# Mutating a minibinder against a Cajanus cajan ribonuclease H protein

The target is a ribonuclease H protein of the At1g65750 family, from Cajanus cajan.

Target sequence: MISATTYGLNQQSQVGEVNYSSRLNWMKPPEGILKLNCDGALSRENMASCGGVIQDSDGRFVVAFTGKLGMCSILKSELWAILHGLRILVNRNLGRQVIIESDSFTAVRLVNKGCFGSHPYFDLVQEIRELSNQFSLFSFYHILREVNLVAAILAKRRMVLEEDFFVYESPPSFIYHLLLAYNSAFLSIY

Starting binder: MTKEERREALRLVAEILRTEDPERRKELSDELFRRMDIDSENLDERKRMIAVKLLGKLLEAMEKQ

Modelled complex:
């Protein structure tokens, strides 16, 4: 029915609306909507961590976070990244209209469709879904890893903190140029 | 960053993109990331090359300013 295309790689079409998950460029959220990009990570010792960044409709940095999660699966770390990001939005009263992006297809599906009570992450998924009810707009999409690099860097960032969880109130230098790169209209990855 | 720093970074991007040896490519991209203050310690090869291309486009855009 609907296909994804990019300039210079495929035929051009009504991209974006239907094949959101196959887009090759990061897009600013619509006016009045915040965008949360999130990711999880595992170390070589199977210690999990997560991270995320929130940007507004002008692509401006709002807040970022990183967290250590101990021993858990990569999928659980992806879900924790989402929950932490939503909690920040609510607890800091930053906005009630959010688009969330993750490169974990499974996490996106679990949150959007729910899961049975026997699923090992049922409680975490339910907490996310219940928190989503505090939002007047809540949309959650799968995206390519290529457009989620900032979240990936944050998820693996562990060296700067004694604490297991940290919130960046201004853009840290180690993601600044990538944030700028993603905000440019011509910086799509073909 | 100064005009000269930007031009040097752009030359480095070009060198990275034409380098086929993985170890040399990592050395060059590490230098680019150091110049641009990017935390690359845990980026795999695919993510590193995506970052290099993104930064190249950013640097070209900054030349127009």
């Amino acid at each position: 029915m609907i296909s994804a295309t990019t300039y210079g790689l495929n035929q051009q079409s009504q991209v974006g609306e239907v094949n959101y998950s196959s887009r090759l460029n990061w897009m600013k959220p619509p006016e009045g909507i915040l965008k949360l990009n999130c990711d999880g990570a595992l170390s070589r010792e199977n210690m999990a961590s997560c991270g995320g960044v929130i940007q507004d409709s002008d692509g401006r940095f709002v807040v970022a976070f990183t967290g250590k999660l101990g021993m858990c699966s990569i999928l659980k770390s992806e879900l924790w990244a989402i929950l932490h990001g939503l909690r920040i939005l609510v607890n800091r009263n930053l906005g009630r209209q959010v688009i969330i992006e993750s490169d974990s297809f499974t996490a996106v599906r679990l949150v959007n469709k729910g899961c049975f009570g026997s699923h090992p992450y049922f409680d975490l998924v339910q907490e996310i879904r219940e928190l989503s009810n505090q939002f007047s707009l809540f949309s959650f999409y799968h995206i390519l890893r290529e457009v989620n690099l900032v979240a990936a860097i944050l998820a693996k960032r562990r060296m700067v903190l004694e604490e297991d969880f940290f919130v960046y109130e201004s853009p840290p230098s180690f993601i600044y140029h990538l944030l700028l790169a993603y905000n440019s209209a011509f910086l799509s990855i073909y | 960053m100064t005009k000269e720093e930007r031009r040097e970074a752009l030359r480095l991007v070009a060198e990275i993109l034409r380098t086929e040896d993985p170890e040399r490519r990592k050395e060059l991209s590490d230098e680019l990331f150091r110049r641009m203050d990017i935390d690359s310690e845990n980026l795999d090869e695919r993510k590193r090359m995506i970052a290099v291309k993104l930064l190249g486009k950013l640097l070209e855009a900054m030349e127009k300013q």

All structures and binding effects described here are computed predictions rather than measurements.

## Alanine 61 to valine

Mutating the binder's alanine 61 to valine leaves predicted affinity about the same. Neither side chain makes steady contact with the target from this spot on helix 3. The starting binder remains the reference, the best design so far, on which each new mutation is made and judged.

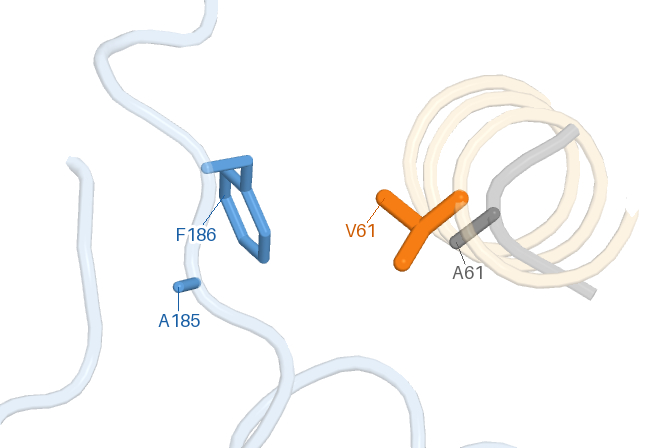
Alanine 61 to valine near target Ala185 and Phe186, with the old side chain gray, the new one orange and target residues blue. Throughout, dashed lines are the polar contacts of just the one model drawn; the discussion ignores those that don't recur across predictions.

## Arginine 46 to glutamine

With arginine 46 to glutamine, also on helix 3, predicted affinity is essentially unchanged. Arg46 forms a salt bridge with the target's Glu146, which glutamine only grazes. The bridge apparently contributes little on balance.

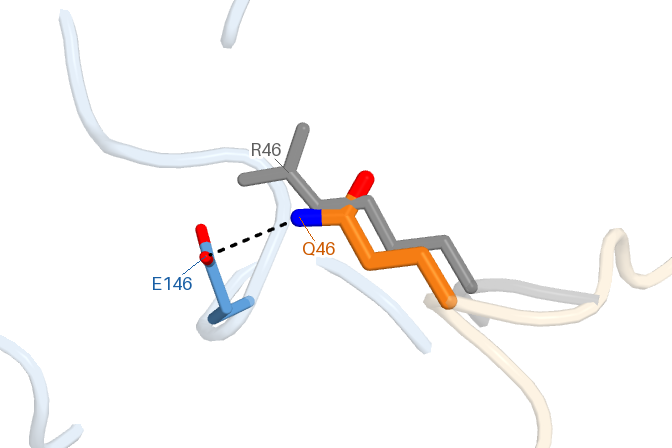
Arginine 46 to glutamine, with target Glu146.

## Leucine 43 to alanine

Changing leucine 43 to alanine makes predicted affinity far lower. Leu43 reaches from the loop before helix 3 to the target's Ile153. The alanine design cannot be placed on the target with confidence, which suggests that this hydrophobic contact anchors the loop.

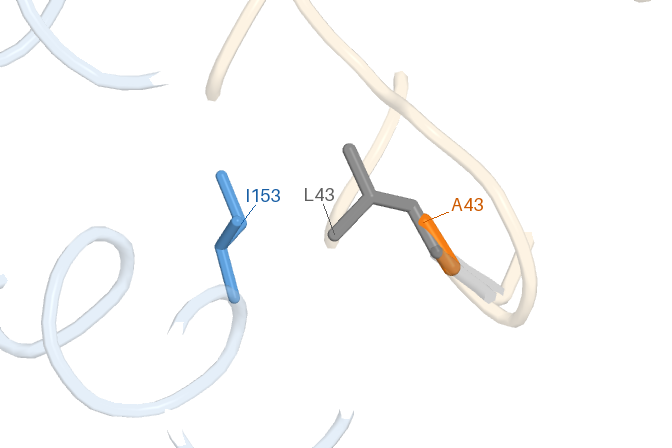
Leucine 43 to alanine, overlaid on the reference pose beside target Ile153.

## Asparagine 42 to glutamine

Asparagine 42 to glutamine has little effect on predicted affinity. Both amides rest against the target's Lys156, so the longer side chain seems to offer this loop position nothing new.

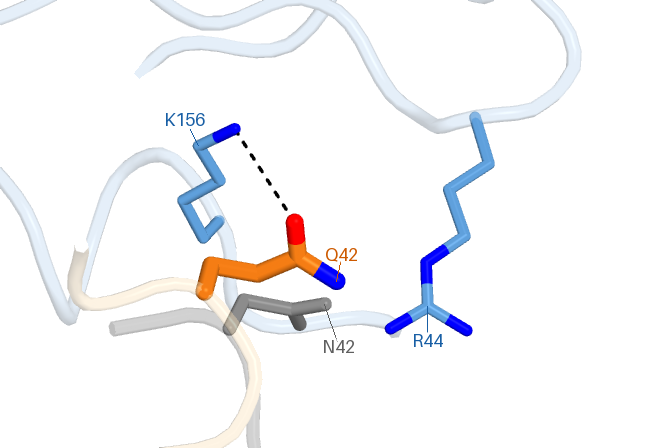
Asparagine 42 to glutamine, with target Arg44 and Lys156.

## Arginine 46 to tyrosine

For arginine 46 to tyrosine, predicted affinity is higher. The salt bridge gives way to a hydrogen bond with the target's Glu146, and tyrosine lies against both that residue and Arg145. The binder's Lys47 also loses a close, like-charge approach to Arg145. A ring with a hydroxyl probably suits this patch by providing both a broad surface and a polar partner. This design becomes the reference.

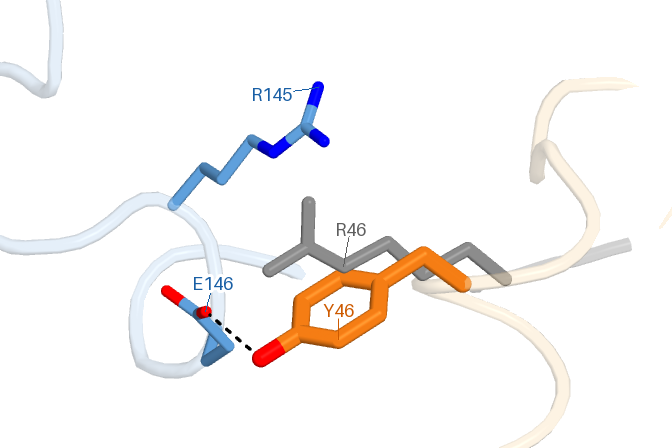
Arginine 46 to tyrosine, with target Arg145 and Glu146.

## Asparagine 42 to tryptophan

Predicted affinity is lower when we mutate asparagine 42 to tryptophan. The indole meets the target's Lys156 just as asparagine does, so the contacts don't explain the loss. The loop may have trouble accommodating so much bulk.

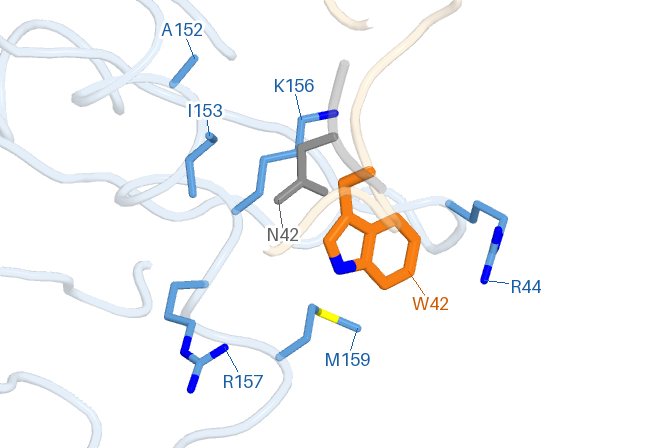
Asparagine 42 to tryptophan, with target residues including Ile153, Lys156 and Arg157.

## Alanine 51 to leucine

Alanine 51 to leucine gives a far lower predicted affinity. Ala51, on helix 3, only brushes the target's Leu149 and Leu178. Leucine presses against Leu178, but the binder's Ile38 and Leu55 both lose their hold on it. The larger side chain seems to crowd out its neighbors.

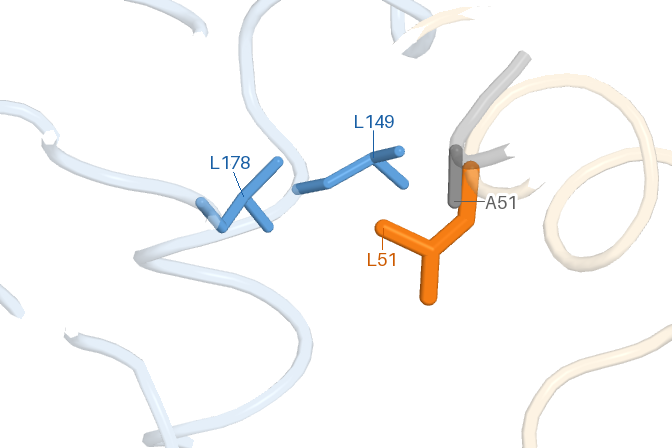
Alanine 51 to leucine, with target Leu149 and Leu178.

## Leucine 54 to methionine

After the mutation of leucine 54 to methionine, predicted affinity is much lower. From helix 3, Leu54 contacts the target's Leu178 and Tyr182. Methionine keeps Tyr182 but trades Leu178 for Ala181. Both side chains are hydrophobic, so leucine's branched shape is probably what fits here.

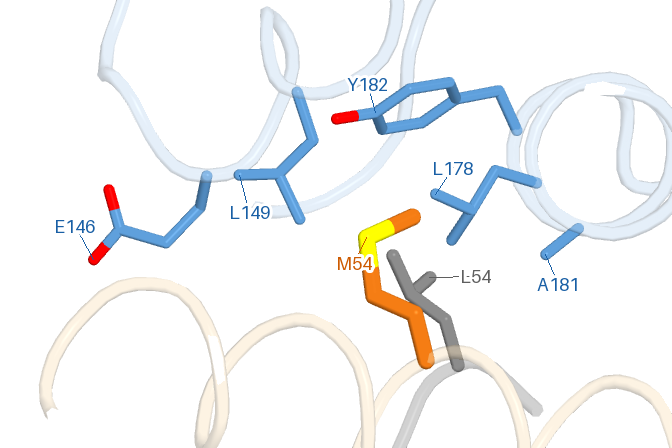
Leucine 54 to methionine, with target residues including Leu178, Ala181 and Tyr182.

## Aspartate 39 to valine

Predicted affinity is far lower with aspartate 39 to valine. In the loop, Asp39 pairs with the target's Arg157 and sits against Phe174. Valine retains only the Phe174 contact, and giving up Arg157 with nothing in return may account for the loss.

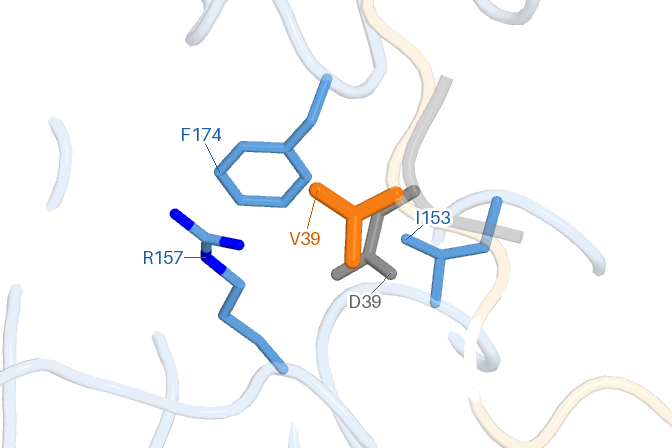
Aspartate 39 to valine, with target Ile153, Arg157 and Phe174.

## Isoleucine 50 to tyrosine

Mutating isoleucine 50 to tyrosine lowers predicted affinity. On helix 3, Ile50 lies against the target's Glu146, and tyrosine adds Val147. The binder's Leu43 and Lys47 also pick up target Leu149 and Ala152, respectively. However, Tyr46 loses its hydrogen bond to Glu146, and Lys47 again approaches the positive Arg145. These disturbances may outweigh the added packing.

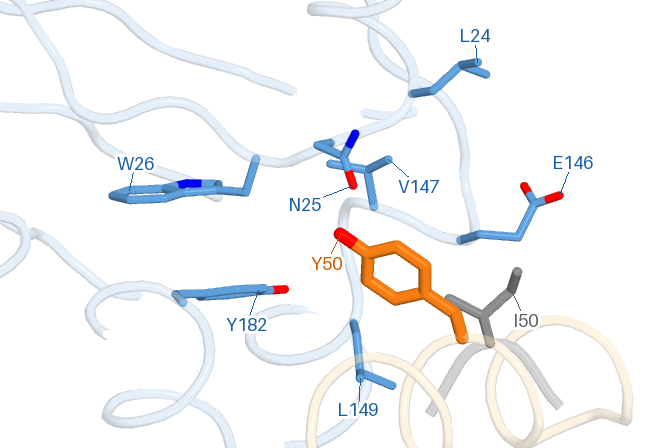
Isoleucine 50 to tyrosine, with target residues including Glu146, Val147 and Leu149.

## Asparagine 42 to glycine

With asparagine 42 to glycine, predicted affinity is higher. Most of the contact with the target's Lys156 disappears, but the binder's Asp39 gains a backbone-to-backbone hydrogen bond with target Phe174. Glycine allows backbone angles that are difficult for other residues, and may let the loop settle in a way that asparagine, glutamine and tryptophan do not. The reference now carries Gly42 and Tyr46.

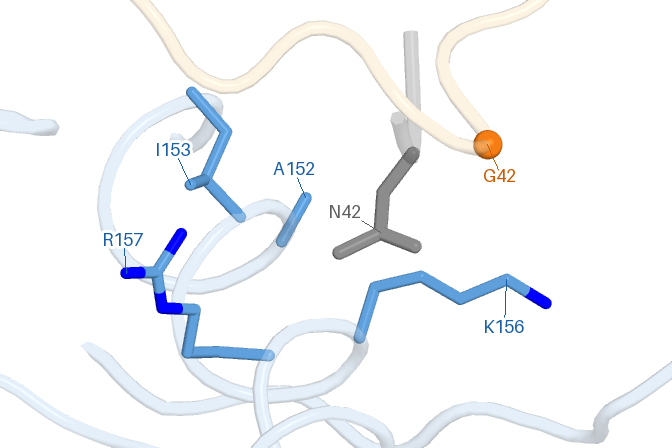
Asparagine 42 to glycine, with target Ala152, Ile153, Lys156 and Arg157.

## Tyrosine 46 to arginine

Reverting tyrosine 46 to arginine results in lower predicted affinity. The ring's packing and its hydrogen bond to the target's Glu146 are gone. This time arginine forms no salt bridge and sits near the like-charged Arg145, further evidence that a neutral ring suits this patch of mixed charge.

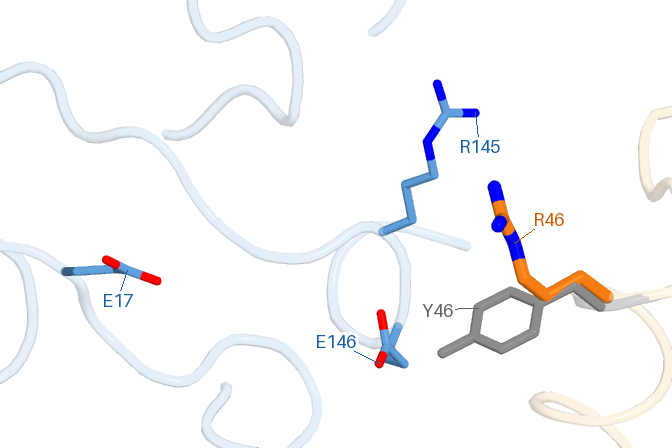
Tyrosine 46 to arginine, with target Glu17, Arg145 and Glu146.

## Leucine 58 to isoleucine

For leucine 58 to isoleucine, predicted affinity is far lower. Late in helix 3, Leu58 nestles against the target's His177, Leu180 and Ala181. Isoleucine, which branches closer to the backbone, misses His177. The site appears to need a particular shape as well as hydrophobicity.

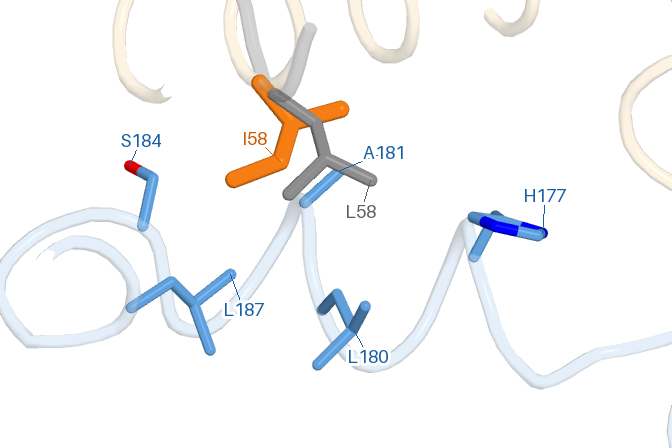
Leucine 58 to isoleucine, with target residues including His177, Leu180 and Ala181.

## Lysine 47 to leucine

Lysine 47 to leucine raises predicted affinity. In the current reference, this helix 3 lysine touches the target's Leu149 and Arg145, bringing two positive charges together. Leucine keeps both contacts without the repulsion, a likely source of the gain. Elsewhere in the binder, Leu43 gains target Leu149 and Lys156, while Asp39 loses Ile153 and Ile50 loses Leu149. Leu47 joins Gly42 and Tyr46 in the reference.

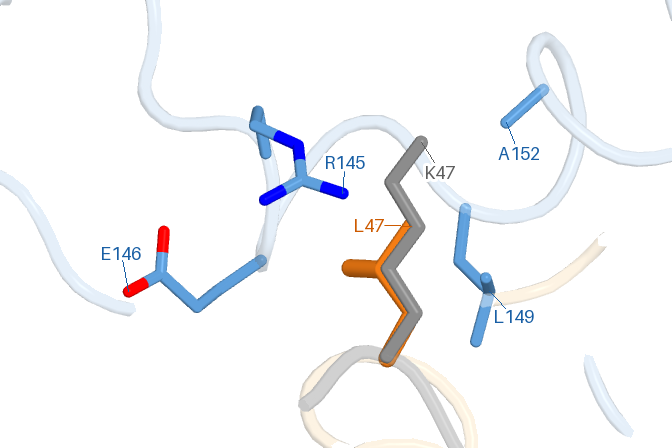
Lysine 47 to leucine, with target Arg145, Glu146, Leu149 and Ala152.

## Aspartate 39 to glutamate

Predicted affinity is lower for aspartate 39 to glutamate. The longer acid preserves the salt bridge with the target's Arg157, still touches Phe174 and adds Ile153. But the backbone hydrogen bond to Phe174 is lost, as is the contact between binder Leu43 and target Lys156. Keeping the charge seems insufficient if the loop shifts.

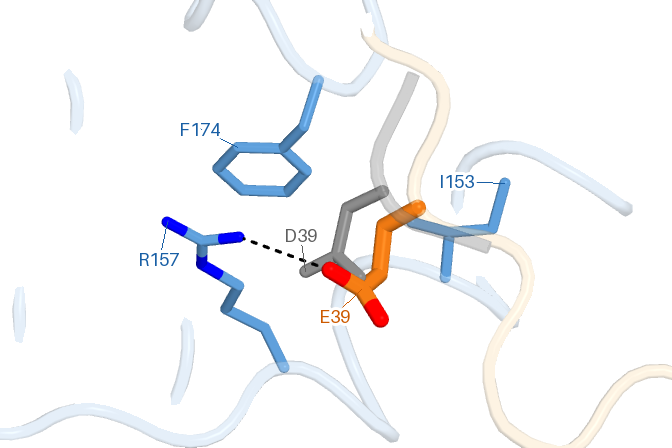
Aspartate 39 to glutamate, with target Ile153, Arg157 and Phe174.

## Leucine 58 to aspartate

Changing leucine 58 to aspartate leaves predicted affinity much lower. Where leucine meets the target's His177, Leu180 and Ala181, aspartate makes no lasting contact, and the binder adopts a different pose. Burying a short, charged side chain on this largely nonpolar patch is probably too costly.

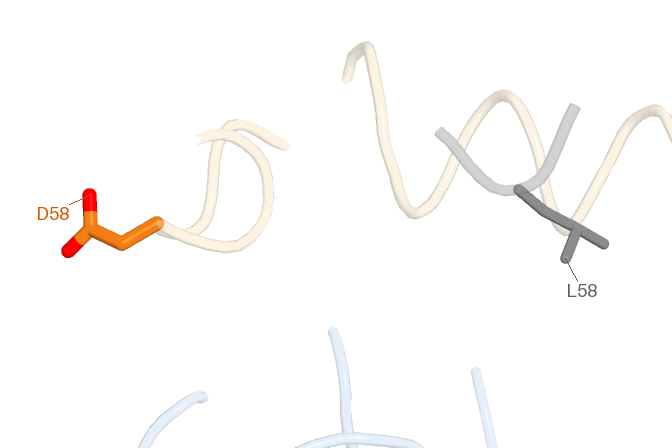
Leucine 58 to aspartate, with the reference binder overlaid on the mutant's pose.

## Aspartate 39 to tyrosine

With aspartate 39 to tyrosine, predicted affinity stays about level. The salt bridge goes, but tyrosine spreads across the target's Ile153, Lys156, Arg157 and Phe174 and preserves the backbone hydrogen bond to Phe174. Broad packing can apparently stand in for the charge pair, which valine's limited contact cannot. The reference keeps Asp39.

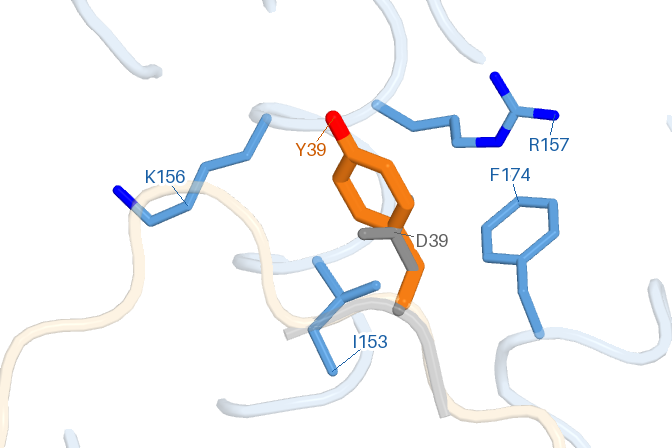
Aspartate 39 to tyrosine, with target Ile153, Lys156, Arg157 and Phe174.

## The final design

The best design combines asparagine 42 to glycine, arginine 46 to tyrosine and lysine 47 to leucine. Its predicted affinity is far higher than the starting binder's, and its interface is modelled with confidence.

Final binder: MTKEERREALRLVAEILRTEDPERRKELSDELFRRMDIDSEGLDEYLRMIAVKLLGKLLEAMEKQ

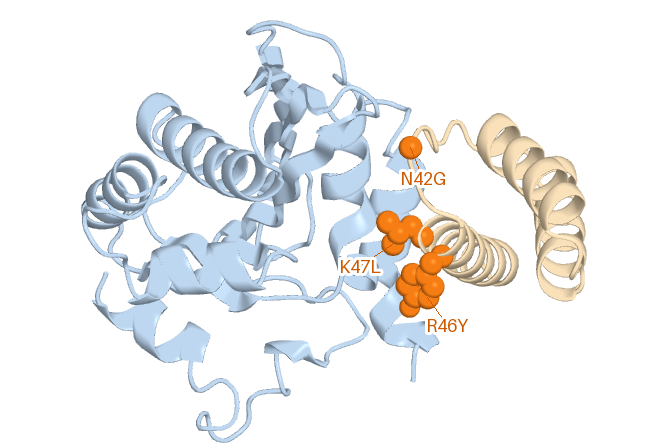
The final complex, with the target pale blue, the binder pale orange and the mutated positions 42, 46 and 47 as orange spheres.

## What this target wants

The predictions favor closely fitted leucines at the heart of the interface: binder Leu43 against target Ile153, Leu54 against Leu178 and Tyr182, and Leu58 against His177, Leu180 and Ala181. Even similar hydrophobic side chains fare poorly at 54 and 58. A small residue at 51 seems to leave room for the binder's Ile38 and Leu55 to reach Leu178.

Around the target's Arg145 and Glu146, they favor a hydrogen-bonding tyrosine at binder position 46, an uncharged leucine at 47 and isoleucine over tyrosine at 50. The binder's Asp44, never mutated here, pairs with Arg145 in the final model.

In the binder's loop, they favor glycine at 42 and either aspartate or tyrosine at 39, both of which engage target Arg157 while keeping the backbone bond to Phe174. The changes to avoid are positive charge beside Arg145, added bulk at 42, 50 or 51, trimming Leu43, valine or glutamate at 39, and an acid at 58.